# Fitting a nanobody to a cnidarian AAA domain

How do you cover a greasy surface without stranding the charges around it? This site, on an ATPase dynein-related AAA domain-containing protein from Cnidaria, mixes methionines and branched hydrocarbon side chains with lysine, arginine and aspartate. Burying the nonpolar groups tends to pay, while burying a charge without a partner is costly.

Target sequence, possibly one domain of the protein: MGETGCGKTRLIRYMCGLQAGPGGPRNMLLVKVHGGTTYEDIELKVNQAEEMARKNQDKSIDTVLFFDEANTTEALSMIKEVMMDRRIHGRPIGQGLERLQFIAACNPYRR

Starting nanobody: DVQLQASGGGSVQAGGSLRLSCVASQNLSSFYAMGWYRQVPGSQRERVALIFSRYAIYAGSVEGRFTISRDNAKNSIYLQMNNLKPEDSAVYYCRADGLGDYWGQGTQVTVSS

Predicted starting complex, target first:
């Protein structure tokens, strides 16, 4: 939002930190997406985010899994399924985790 | 592909209120952040308010007076502007960033003293 690439990540970390408070639990995971990123890579990160969110949700703290650089057609398709459908390979994810959020950003070359 | 339609601008006397609306052509879930920016002629656009999930941040000059909010069912974000001042006069643009970076066409706010 008016940010460069690393400016977006810094902003997201800042806003997540406001929710968790000083000394609060970790509530953000970053995935740098590239052409070699597979469903297995994404699924591993989703599993980690779900575990983090399970603990944080008990404390009413939001958890964010952020996919940065979602620019290839293949990676974008996988990430759209995660973000918009809350599914991976058709399998539901984040069930019961209302405070777990999946977000993504495209680099400045995306129109 | 994605279109943002901003509305709600107008003329108001100092101390008055306005509510800006921005309607997206698709579900807001593809955007990690949405916000309002403003620009006076000859200046750069400045960020006024940003909403990320349920978190909001504001420019210092508007904090306490402006409130950004989000209605996912209507694919919309809003900016409630209270206690308006002449220095708030500008073209206000909504922005959505995430899977793509999109801007609305702008809506003029004019605050007279």
């Amino acid at each position: 939002m008016g940010e460069t690439g690393c400016g977006k990540t810094r902003l997201i970390r800042y806003m997540c930190g406001l929710q968790a408070g000083p000394g609060g639990p970790r509530n953000m995971l970053l995935v740098k997406v590239h052409g070699g990123t597979t469903y297995e890579d994404i699924e591993l990160k989703v599993n980690q985010a779900e575990e983090m969110a399970r603990k944080n949700q008990d404390k009413s703290i939001d958890t964010v899994l952020f996919f940065d650089e979602a620019n290839t057609t293949e990676a974008l398709s996988m990430i759209k399924e995660v973000m918009m459908d809350r599914r991976i390979h058709g399998r539901p994810i984040g069930q019961g985790l209302e405070r777990l959020q999946f977000i993504a950003a495209c680099n400045p070359y995306r129109r | 592909d994605v279109q943002l339609q901003a509305s709600g601008g107008g003329s108001v006397q100092a101390g008055g209120s306005l509510r800006l609306s921005c309607v997206a052509s698709q579900n807001l879930s593809s955007f990690y952040a949405m916000g309002w920016y403003r620009q006076v002629p000859g200046s750069q656009r400045e960020r006024v308010a940003l909403i990320f999930s349920r978190y909001a941040i504001y420019a210092g000059s508007v904090e306490g007076r402006f409130t950004i909010s989000r209605d996912n069912a209507k694919n919309s974000i809003y900016l409630q502007m209270n206690n308006l001042k002449p220095e708030d006069s500008a073209v206000y643009y909504c922005r959505a960033d995430g899977l793509g970076d999109y801007w609305g066409q702008g809506t003029q706010v004019t605050v007279s003293s």

All structures and outcomes here were computed, so they are forecasts of binding and not measurements. Numbering runs sequentially along each chain, with no antibody scheme. Residues belong to the nanobody unless marked as the target's. Each trial was built on and compared with the best design so far, called the working design.

## CDR2 and the helix around target Met15

Trial 1 was p.Tyr55Ile. This CDR2 tyrosine lay against target Met15, Gln19 and Asp62, hydrogen bonding to the aspartate. Computed binding went up, and the change was kept. Isoleucine held on to target Met15 and Gln19 but left Asp62. The pose shifted, bringing Phe31 onto target Met83 and Met84 while Tyr32 lost nonpolar contacts. A compact side chain may have allowed a better seating that outweighed the lost hydrogen bond.

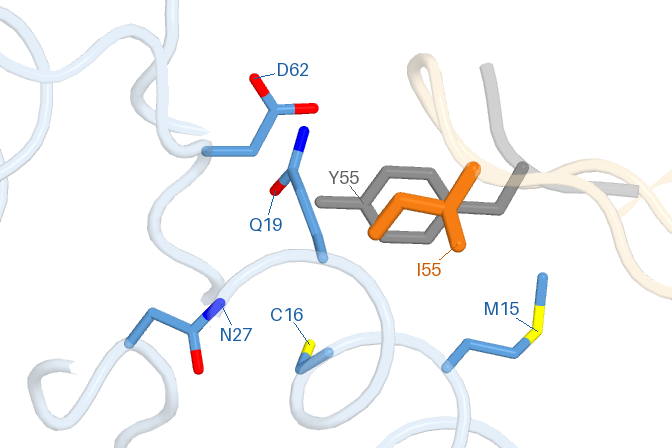
The p.Tyr55Ile change near target Met15, Gln19 and Asp62, with the old side chain gray, the new one orange and target residues blue. Only one of the repeated predictions is pictured each time, with dashes for its possible hydrogen bonds; the text counts only contacts that most of the models share.

Trial 2 combined p.Ile51Ala + p.Phe52Trp + p.Ile57Phe. Ile51 grazed target Met15, Phe52 sat among target Ile12, Val64, Gln101 and Ile103, and Ile57 rested on target Tyr14 and Met15. The result was a large predicted loss, with no reliable placement of the nanobody. The larger rings may have crowded the interface, though no change was isolated.

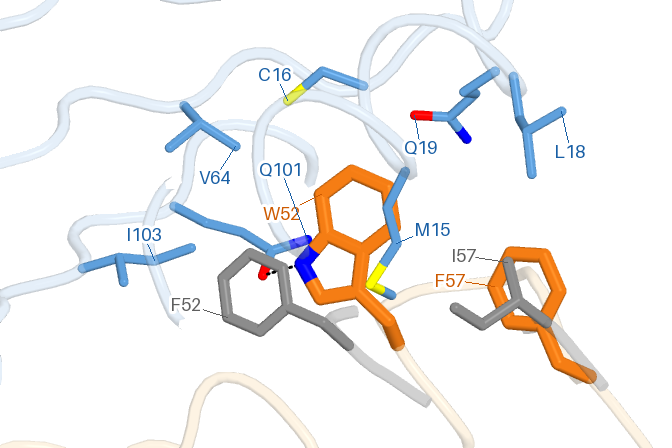
The p.Phe52Trp + p.Ile57Phe changes near target Met15, Val64 and Ile103.

In trial 3, p.Arg54Ser + p.Ile55Trp altered adjacent CDR2 residues. Arg54 formed a salt bridge with target Asp62 while lying against the like-charged target Arg99, and Ile55 covered target Met15 and Gln19. Predicted affinity was far lower, and no dependable pose emerged. Losing the charge pair, adding a bulky indole, or both could have been responsible.

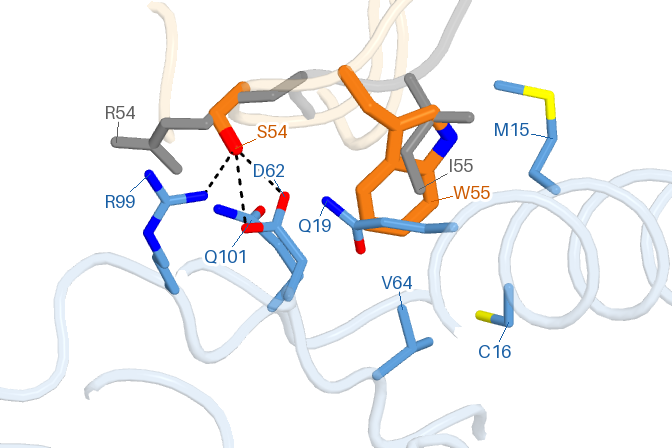
The p.Arg54Ser + p.Ile55Trp changes near target Met15, Gln19, Asp62 and Arg99.

## The charges at target Lys8 and Asp62

Trial 4 tested p.Asp97Asn in CDR3. The aspartate paired with target Lys8, although the negative target Glu3 was also close. The modelled interface deteriorated sharply, leaving the binding position uncertain. Asparagine has nearly the same shape without the charge, so the attraction to lysine probably mattered more than any repulsion from glutamate.

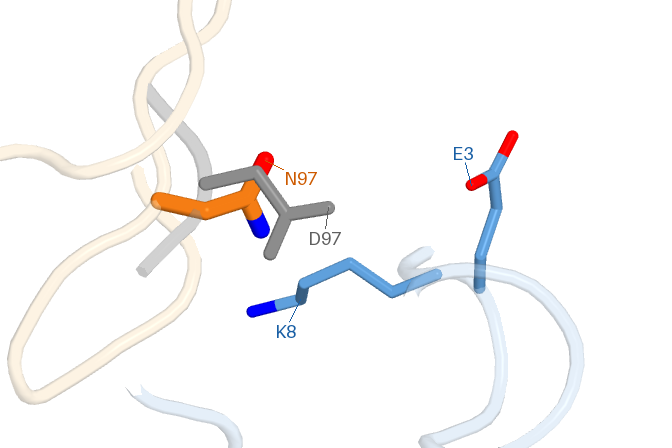
The p.Asp97Asn variant laid onto the earlier pose, with target Glu3 and Lys8.

Trial 5, p.Arg54Trp, replaced only the arginine beside target Asp62 and Arg99. It came out far behind in the prediction. Tryptophan spread over target Met15, Cys16, Gln19, Asp62, Val64 and Gln101 and hydrogen bonded to the Met15 backbone. However, the salt bridge was gone, and the pose moved, pulling Phe31 off target Met83 and Met84. The extra local contact apparently could not repay those losses.

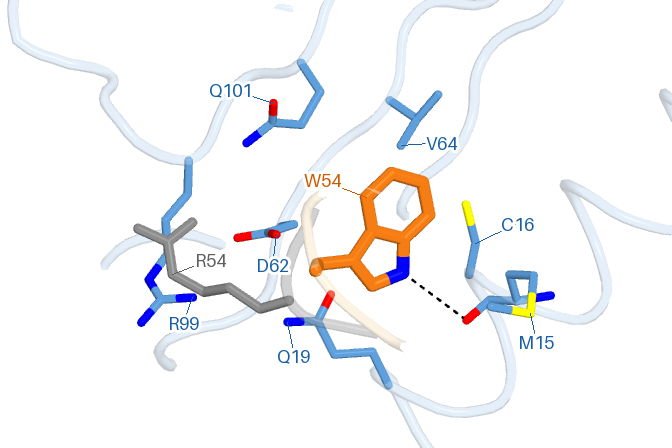
The p.Arg54Trp change among target Met15, Gln19, Asp62 and Arg99.

## CDR1 and the nonpolar face

Trial 6 made p.Phe31Tyr + p.Ala33Met in CDR1. Phe31 leaned on target Met83 and Met84, while Ala33 only just reached target Ile12 and Ile103. This pair gave a predicted gain and entered the working design. Tyrosine preserved the contact with both methionines, and Met33 lightly brushed target Lys8, Leu11, Ile12, Met15 and Ile103. It may have filled spare room, but the credit could not be divided between the changes.

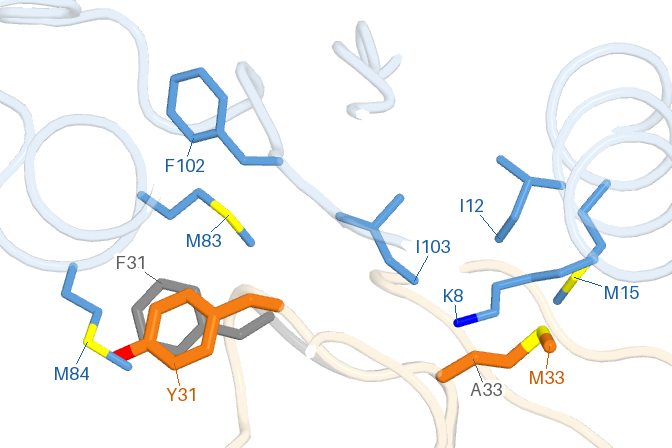
The p.Phe31Tyr + p.Ala33Met changes with target Ile12, Met15, Met83, Met84 and Ile103.

Trial 7 was p.Ile51Tyr + p.Arg54Asn + p.Gly98Tyr. Ile51 skimmed target Met15, Arg54 bridged to target Asp62, and the backbone of Gly98 in CDR3 hydrogen bonded to target Lys8. Computed binding dropped steeply. The nanobody adopted a different pose in which none of the new residues made lasting contact. Disturbing polar contacts in two loops while adding bulk may have undone the fit.

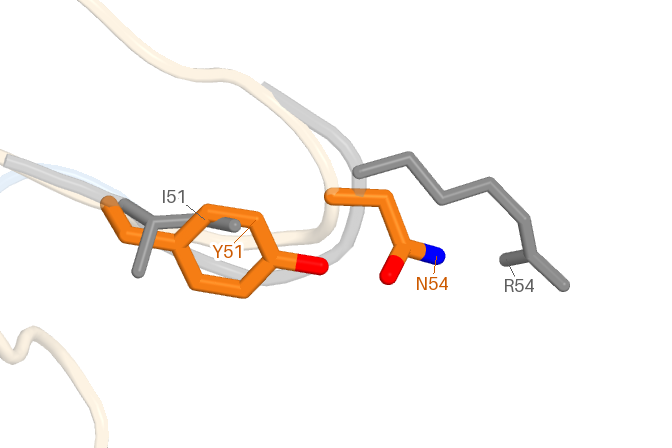
The p.Arg54Asn + p.Ile51Tyr changes, with the old binder laid onto the new pose and no target residue near enough to draw.

In trial 8, p.Leu50Ile swapped a CDR2 leucine resting on target Leu11 for its isomer. Predicted affinity was essentially unchanged, so the working design retained leucine. Isoleucine touched both target Leu11 and Met15, suggesting that either hydrocarbon shape suited this stretch of helix.

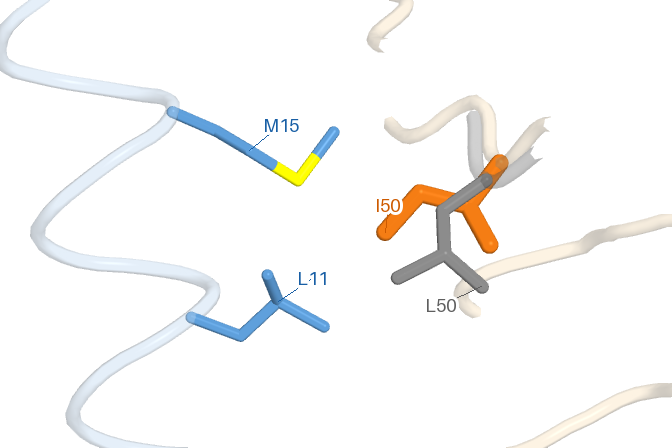
The p.Leu50Ile change beside target Leu11 and Met15.

Trial 9 joined p.Leu50Ile + p.Arg54Tyr, changing the residues facing target Leu11 and the target Asp62/Arg99 pair. The prediction came out about level, and neither change was adopted. Ile50 touched target Met15, while Tyr54 lay against target Arg99 and made a backbone hydrogen bond with target Asp62. In this setting, those contacts and relief from charge repulsion may have offset the missing salt bridge.

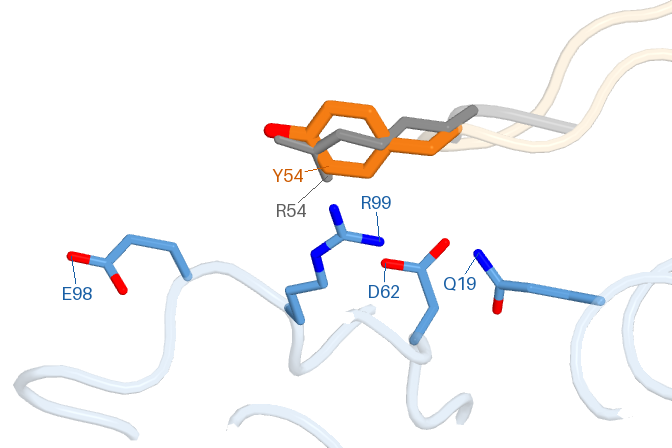
The p.Arg54Tyr change near target Asp62, Glu98 and Arg99.

## The strand around target Gln101

Trial 10 introduced p.Ser30Arg + p.Phe52Met + p.Ser53Ala. Ser30 in CDR1 lightly touched target Gln101 and Phe102. Phe52 contacted target Ile12, Met15, Val64, Gln101 and Ile103, and Ser53 hydrogen bonded to target Asp62 while resting on Gln101. The modelled interface improved, and all three changes were carried forward.

Arg30 remained peripheral, and Met52 retained the nonpolar partners. Ala53 sat against target Asp62 and Gln101 without the hydrogen bond, while Arg54 settled closer to that aspartate. Flexible methionine and a smaller neighbor may have let CDR2 fit more snugly, although their separate effects were unknown.

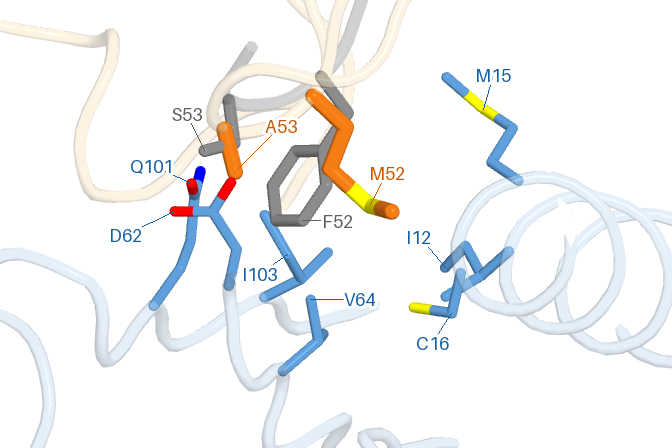
The p.Phe52Met + p.Ser53Ala changes among target Ile12, Met15, Asp62, Val64 and Ile103.

## The rim and the helix around target Met83

Trial 11 paired p.Arg54Tyr + p.Asp97Glu. Arg54 now held target Asp62 through a backbone hydrogen bond as well as its salt bridge, and Asp97 bridged to target Lys8. A predicted loss followed. Glutamate preserved the lysine pairing, but Tyr54 only grazed target Asp62 and Arg99. That weakened contact was a plausible cause, though the longer acid could also have contributed.

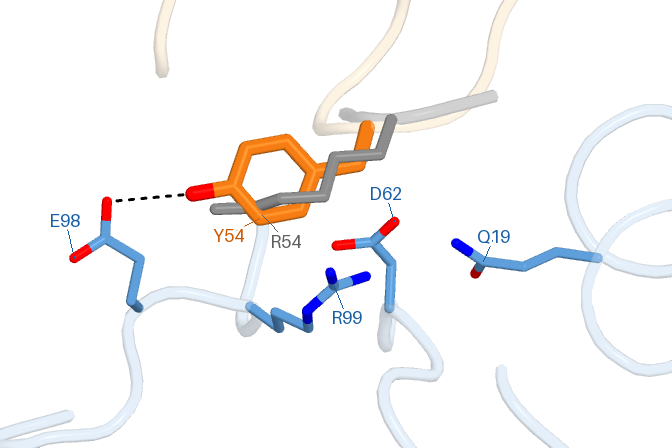
The p.Arg54Tyr change beside target Gln19, Asp62 and Arg99.

Trial 12 comprised p.Tyr31Gln + p.Ile57Val + p.Asp101Gly. Tyr31 covered target Met83 and Met84, Ile57 met target Met15, and Asp101 in CDR3 just brushed target Met1. Computed binding went down. In a shifted pose, Val57 reached target Leu11, Tyr14 and Met15, but Gln31 scarcely met target Met84 and Gly101 had no stable partner. Met52 also left target Ile12 and Val64. Poorer nonpolar burial was a likely explanation, without singling out one change.

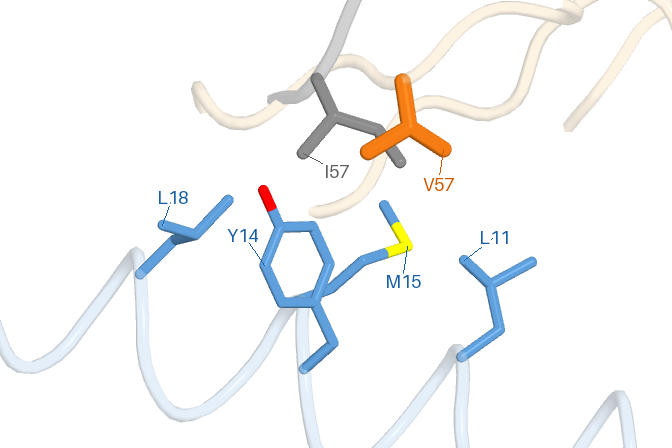
The p.Ile57Val change with target Leu11, Tyr14 and Met15.

Trial 13 was p.Tyr32Phe + p.Asp97Ile + p.Leu99Met. Tyr32 in CDR1 skimmed target Ile103, Asp97 paired with target Lys8, and Leu99 in CDR3 nestled against target Lys80, Met83 and Ala104. Predicted affinity was much lower. Phe32 met target Gln101 and Ile103, and Met99 kept leucine's partners, but Ile97 could only lean on the lysine. The pose shifted and Tyr31 left both target methionines. Losing the acid probably contributed, as trial 4 would suggest.

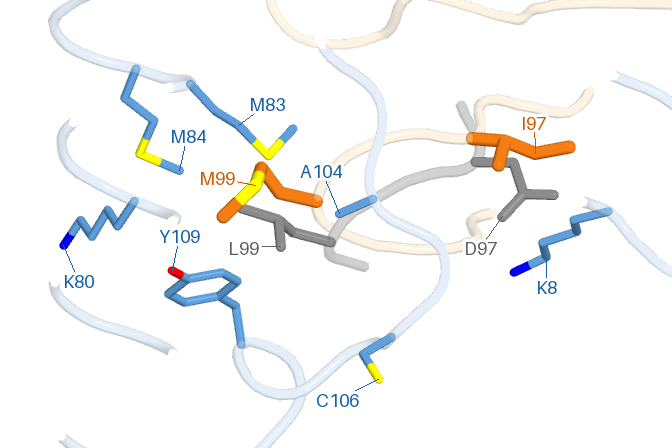
The p.Leu99Met + p.Asp97Ile changes near target Lys8, Lys80, Met83 and Ala104.

Trial 14 applied p.Arg54Tyr alone, at the contact with target Asp62 and Arg99. It came out behind in the prediction. Tyrosine kept both neighbors and the backbone hydrogen bond but not the salt bridge, and Met52 lost touch with target Val64. Set beside the level result of trial 9, this suggested that arginine's value depended on the surrounding residues.

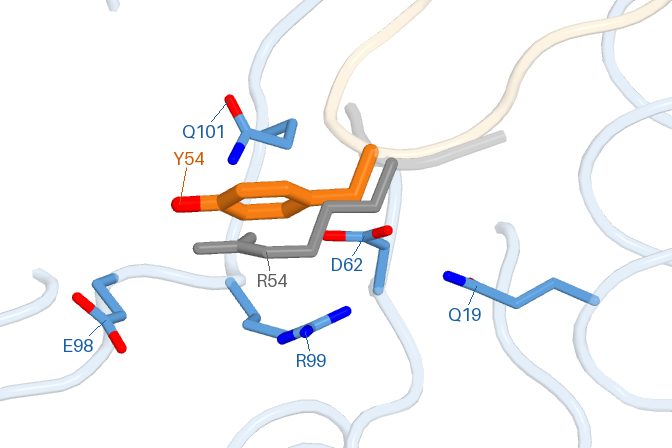
The p.Arg54Tyr change with target Asp62, Arg99 and Gln101.

Trial 15 brought together p.Leu50Met + p.Arg54Lys + p.Leu99Thr. Leu50 lay on target Leu11, Arg54 engaged target Asp62 and Arg99, and Leu99 contacted target Lys80, Met83 and Ala104. The modelled interface deteriorated badly. Met50 reached target Leu11 and Met15, but Lys54 hardly met target Asp62 despite its positive charge. Thr99 merely grazed target Ala104, Ala105 and Cys106. Lysine's different geometry and threonine's short, polar side chain may both have cost contact.

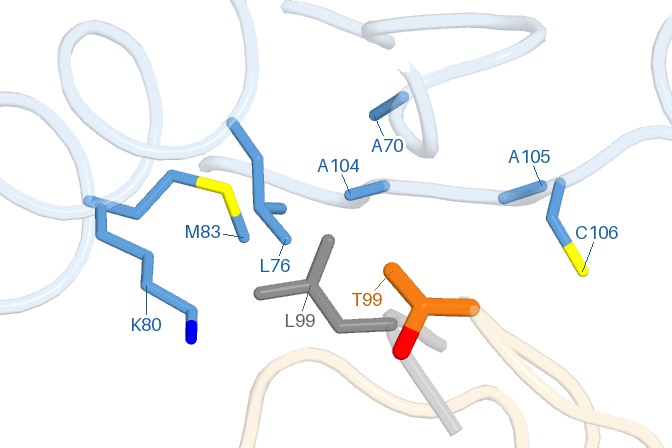
The p.Leu99Thr change near target Lys80, Met83 and Ala104.

Trial 16, p.Asp101Arg, reversed the charge of a residue in faint contact with target Met1. Computed binding fell. The arginine ended up near target Lys8, so repulsion between positive charges was the likely reason.

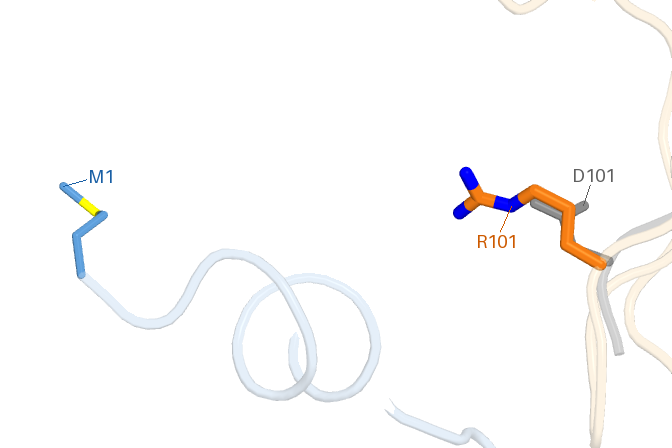
The p.Asp101Arg change beside target Met1.

Trial 17 used p.Arg54Tyr + p.Ala56Thr. Arg54 bridged to target Asp62, whereas its CDR2 neighbor Ala56 had no consistent partner. Predicted affinity was lower. Thr56 also stayed clear of the target, and Tyr54 made the same contacts as in trial 14, so the missing salt bridge probably mattered again.

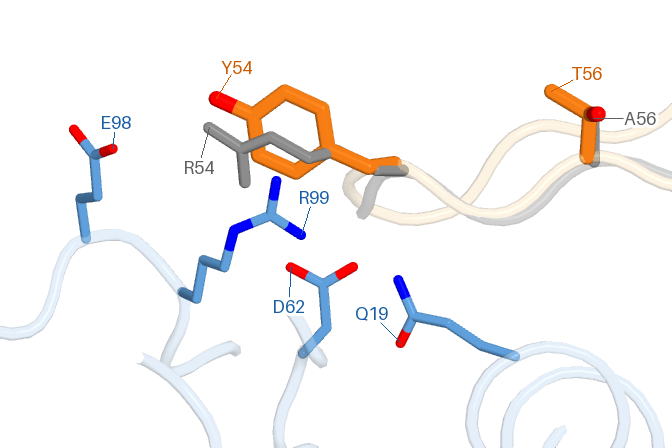
The p.Arg54Tyr + p.Ala56Thr changes near target Asp62, Glu98 and Arg99.

Trial 18 was p.Arg30Trp + p.Asp97Tyr + p.Leu99Trp. Arg30 brushed target Gln101 and Phe102, Asp97 paired with target Lys8, and Leu99 sat against target Lys80, Met83 and Ala104. The outcome was a predicted loss. Trp30 reached target Met84, Tyr97 touched target Lys8, Ile12 and Ile103, and Trp99 spread widely, including onto target Leu76 and Pro108. Yet the salt bridge vanished, and a shift in pose took Tyr31 off its methionines and Met52 off target Ile12. The rings seemingly displaced contacts worth more than their own.

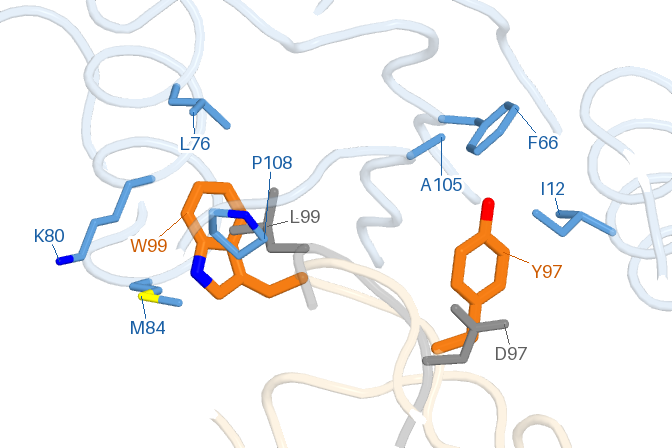
The p.Leu99Trp + p.Asp97Tyr changes near target Ile12, Leu76, Lys80 and Met84.

## The whole interface

The best design was the one from trial 10, carrying p.Ser30Arg + p.Phe31Tyr + p.Ala33Met + p.Phe52Met + p.Ser53Ala + p.Tyr55Ile. It came out far ahead of the start in the prediction, with a confidently modelled interface.

Its sequence: DVQLQASGGGSVQAGGSLRLSCVASQNLSRYYMMGWYRQVPGSQRERVALIMARIAIYAGSVEGRFTISRDNAKNSIYLQMNNLKPEDSAVYYCRADGLGDYWGQGTQVTVSS

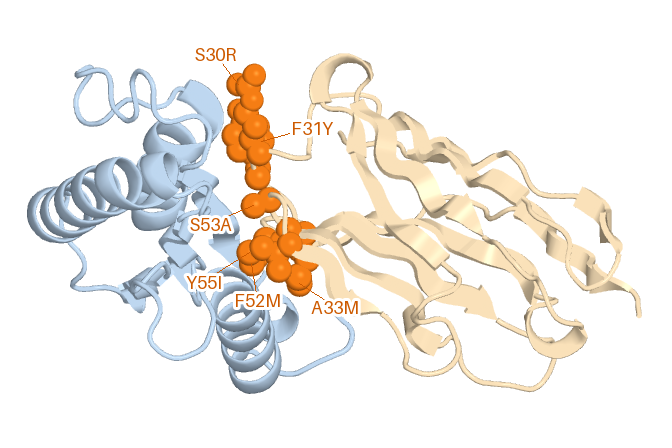
The final complex, with the target pale blue, the nanobody pale orange and side chains that differ from the start as orange spheres.

The predictions favored moderately sized nonpolar side chains across the center. Met33 and Leu50 met target Leu11, Met52 covered target Ile12, Met15, Val64 and Ile103 beside a small Ala53, and Ile55 and Ile57 lay on target Met15. Around the target's Met83 helix, they favored an aromatic residue at 31 and leucine at 99.

For the charges, the predictions favored an acid at 97 facing target Lys8, most clearly aspartate, and arginine at 54 facing target Asp62. They argued against neutralizing position 97 or placing a positive charge at 101. Every design with an added tryptophan also lost computed binding, even when the ring gained contacts, so avoid bulk that disturbs the nonpolar fit or comes at the cost of either salt bridge.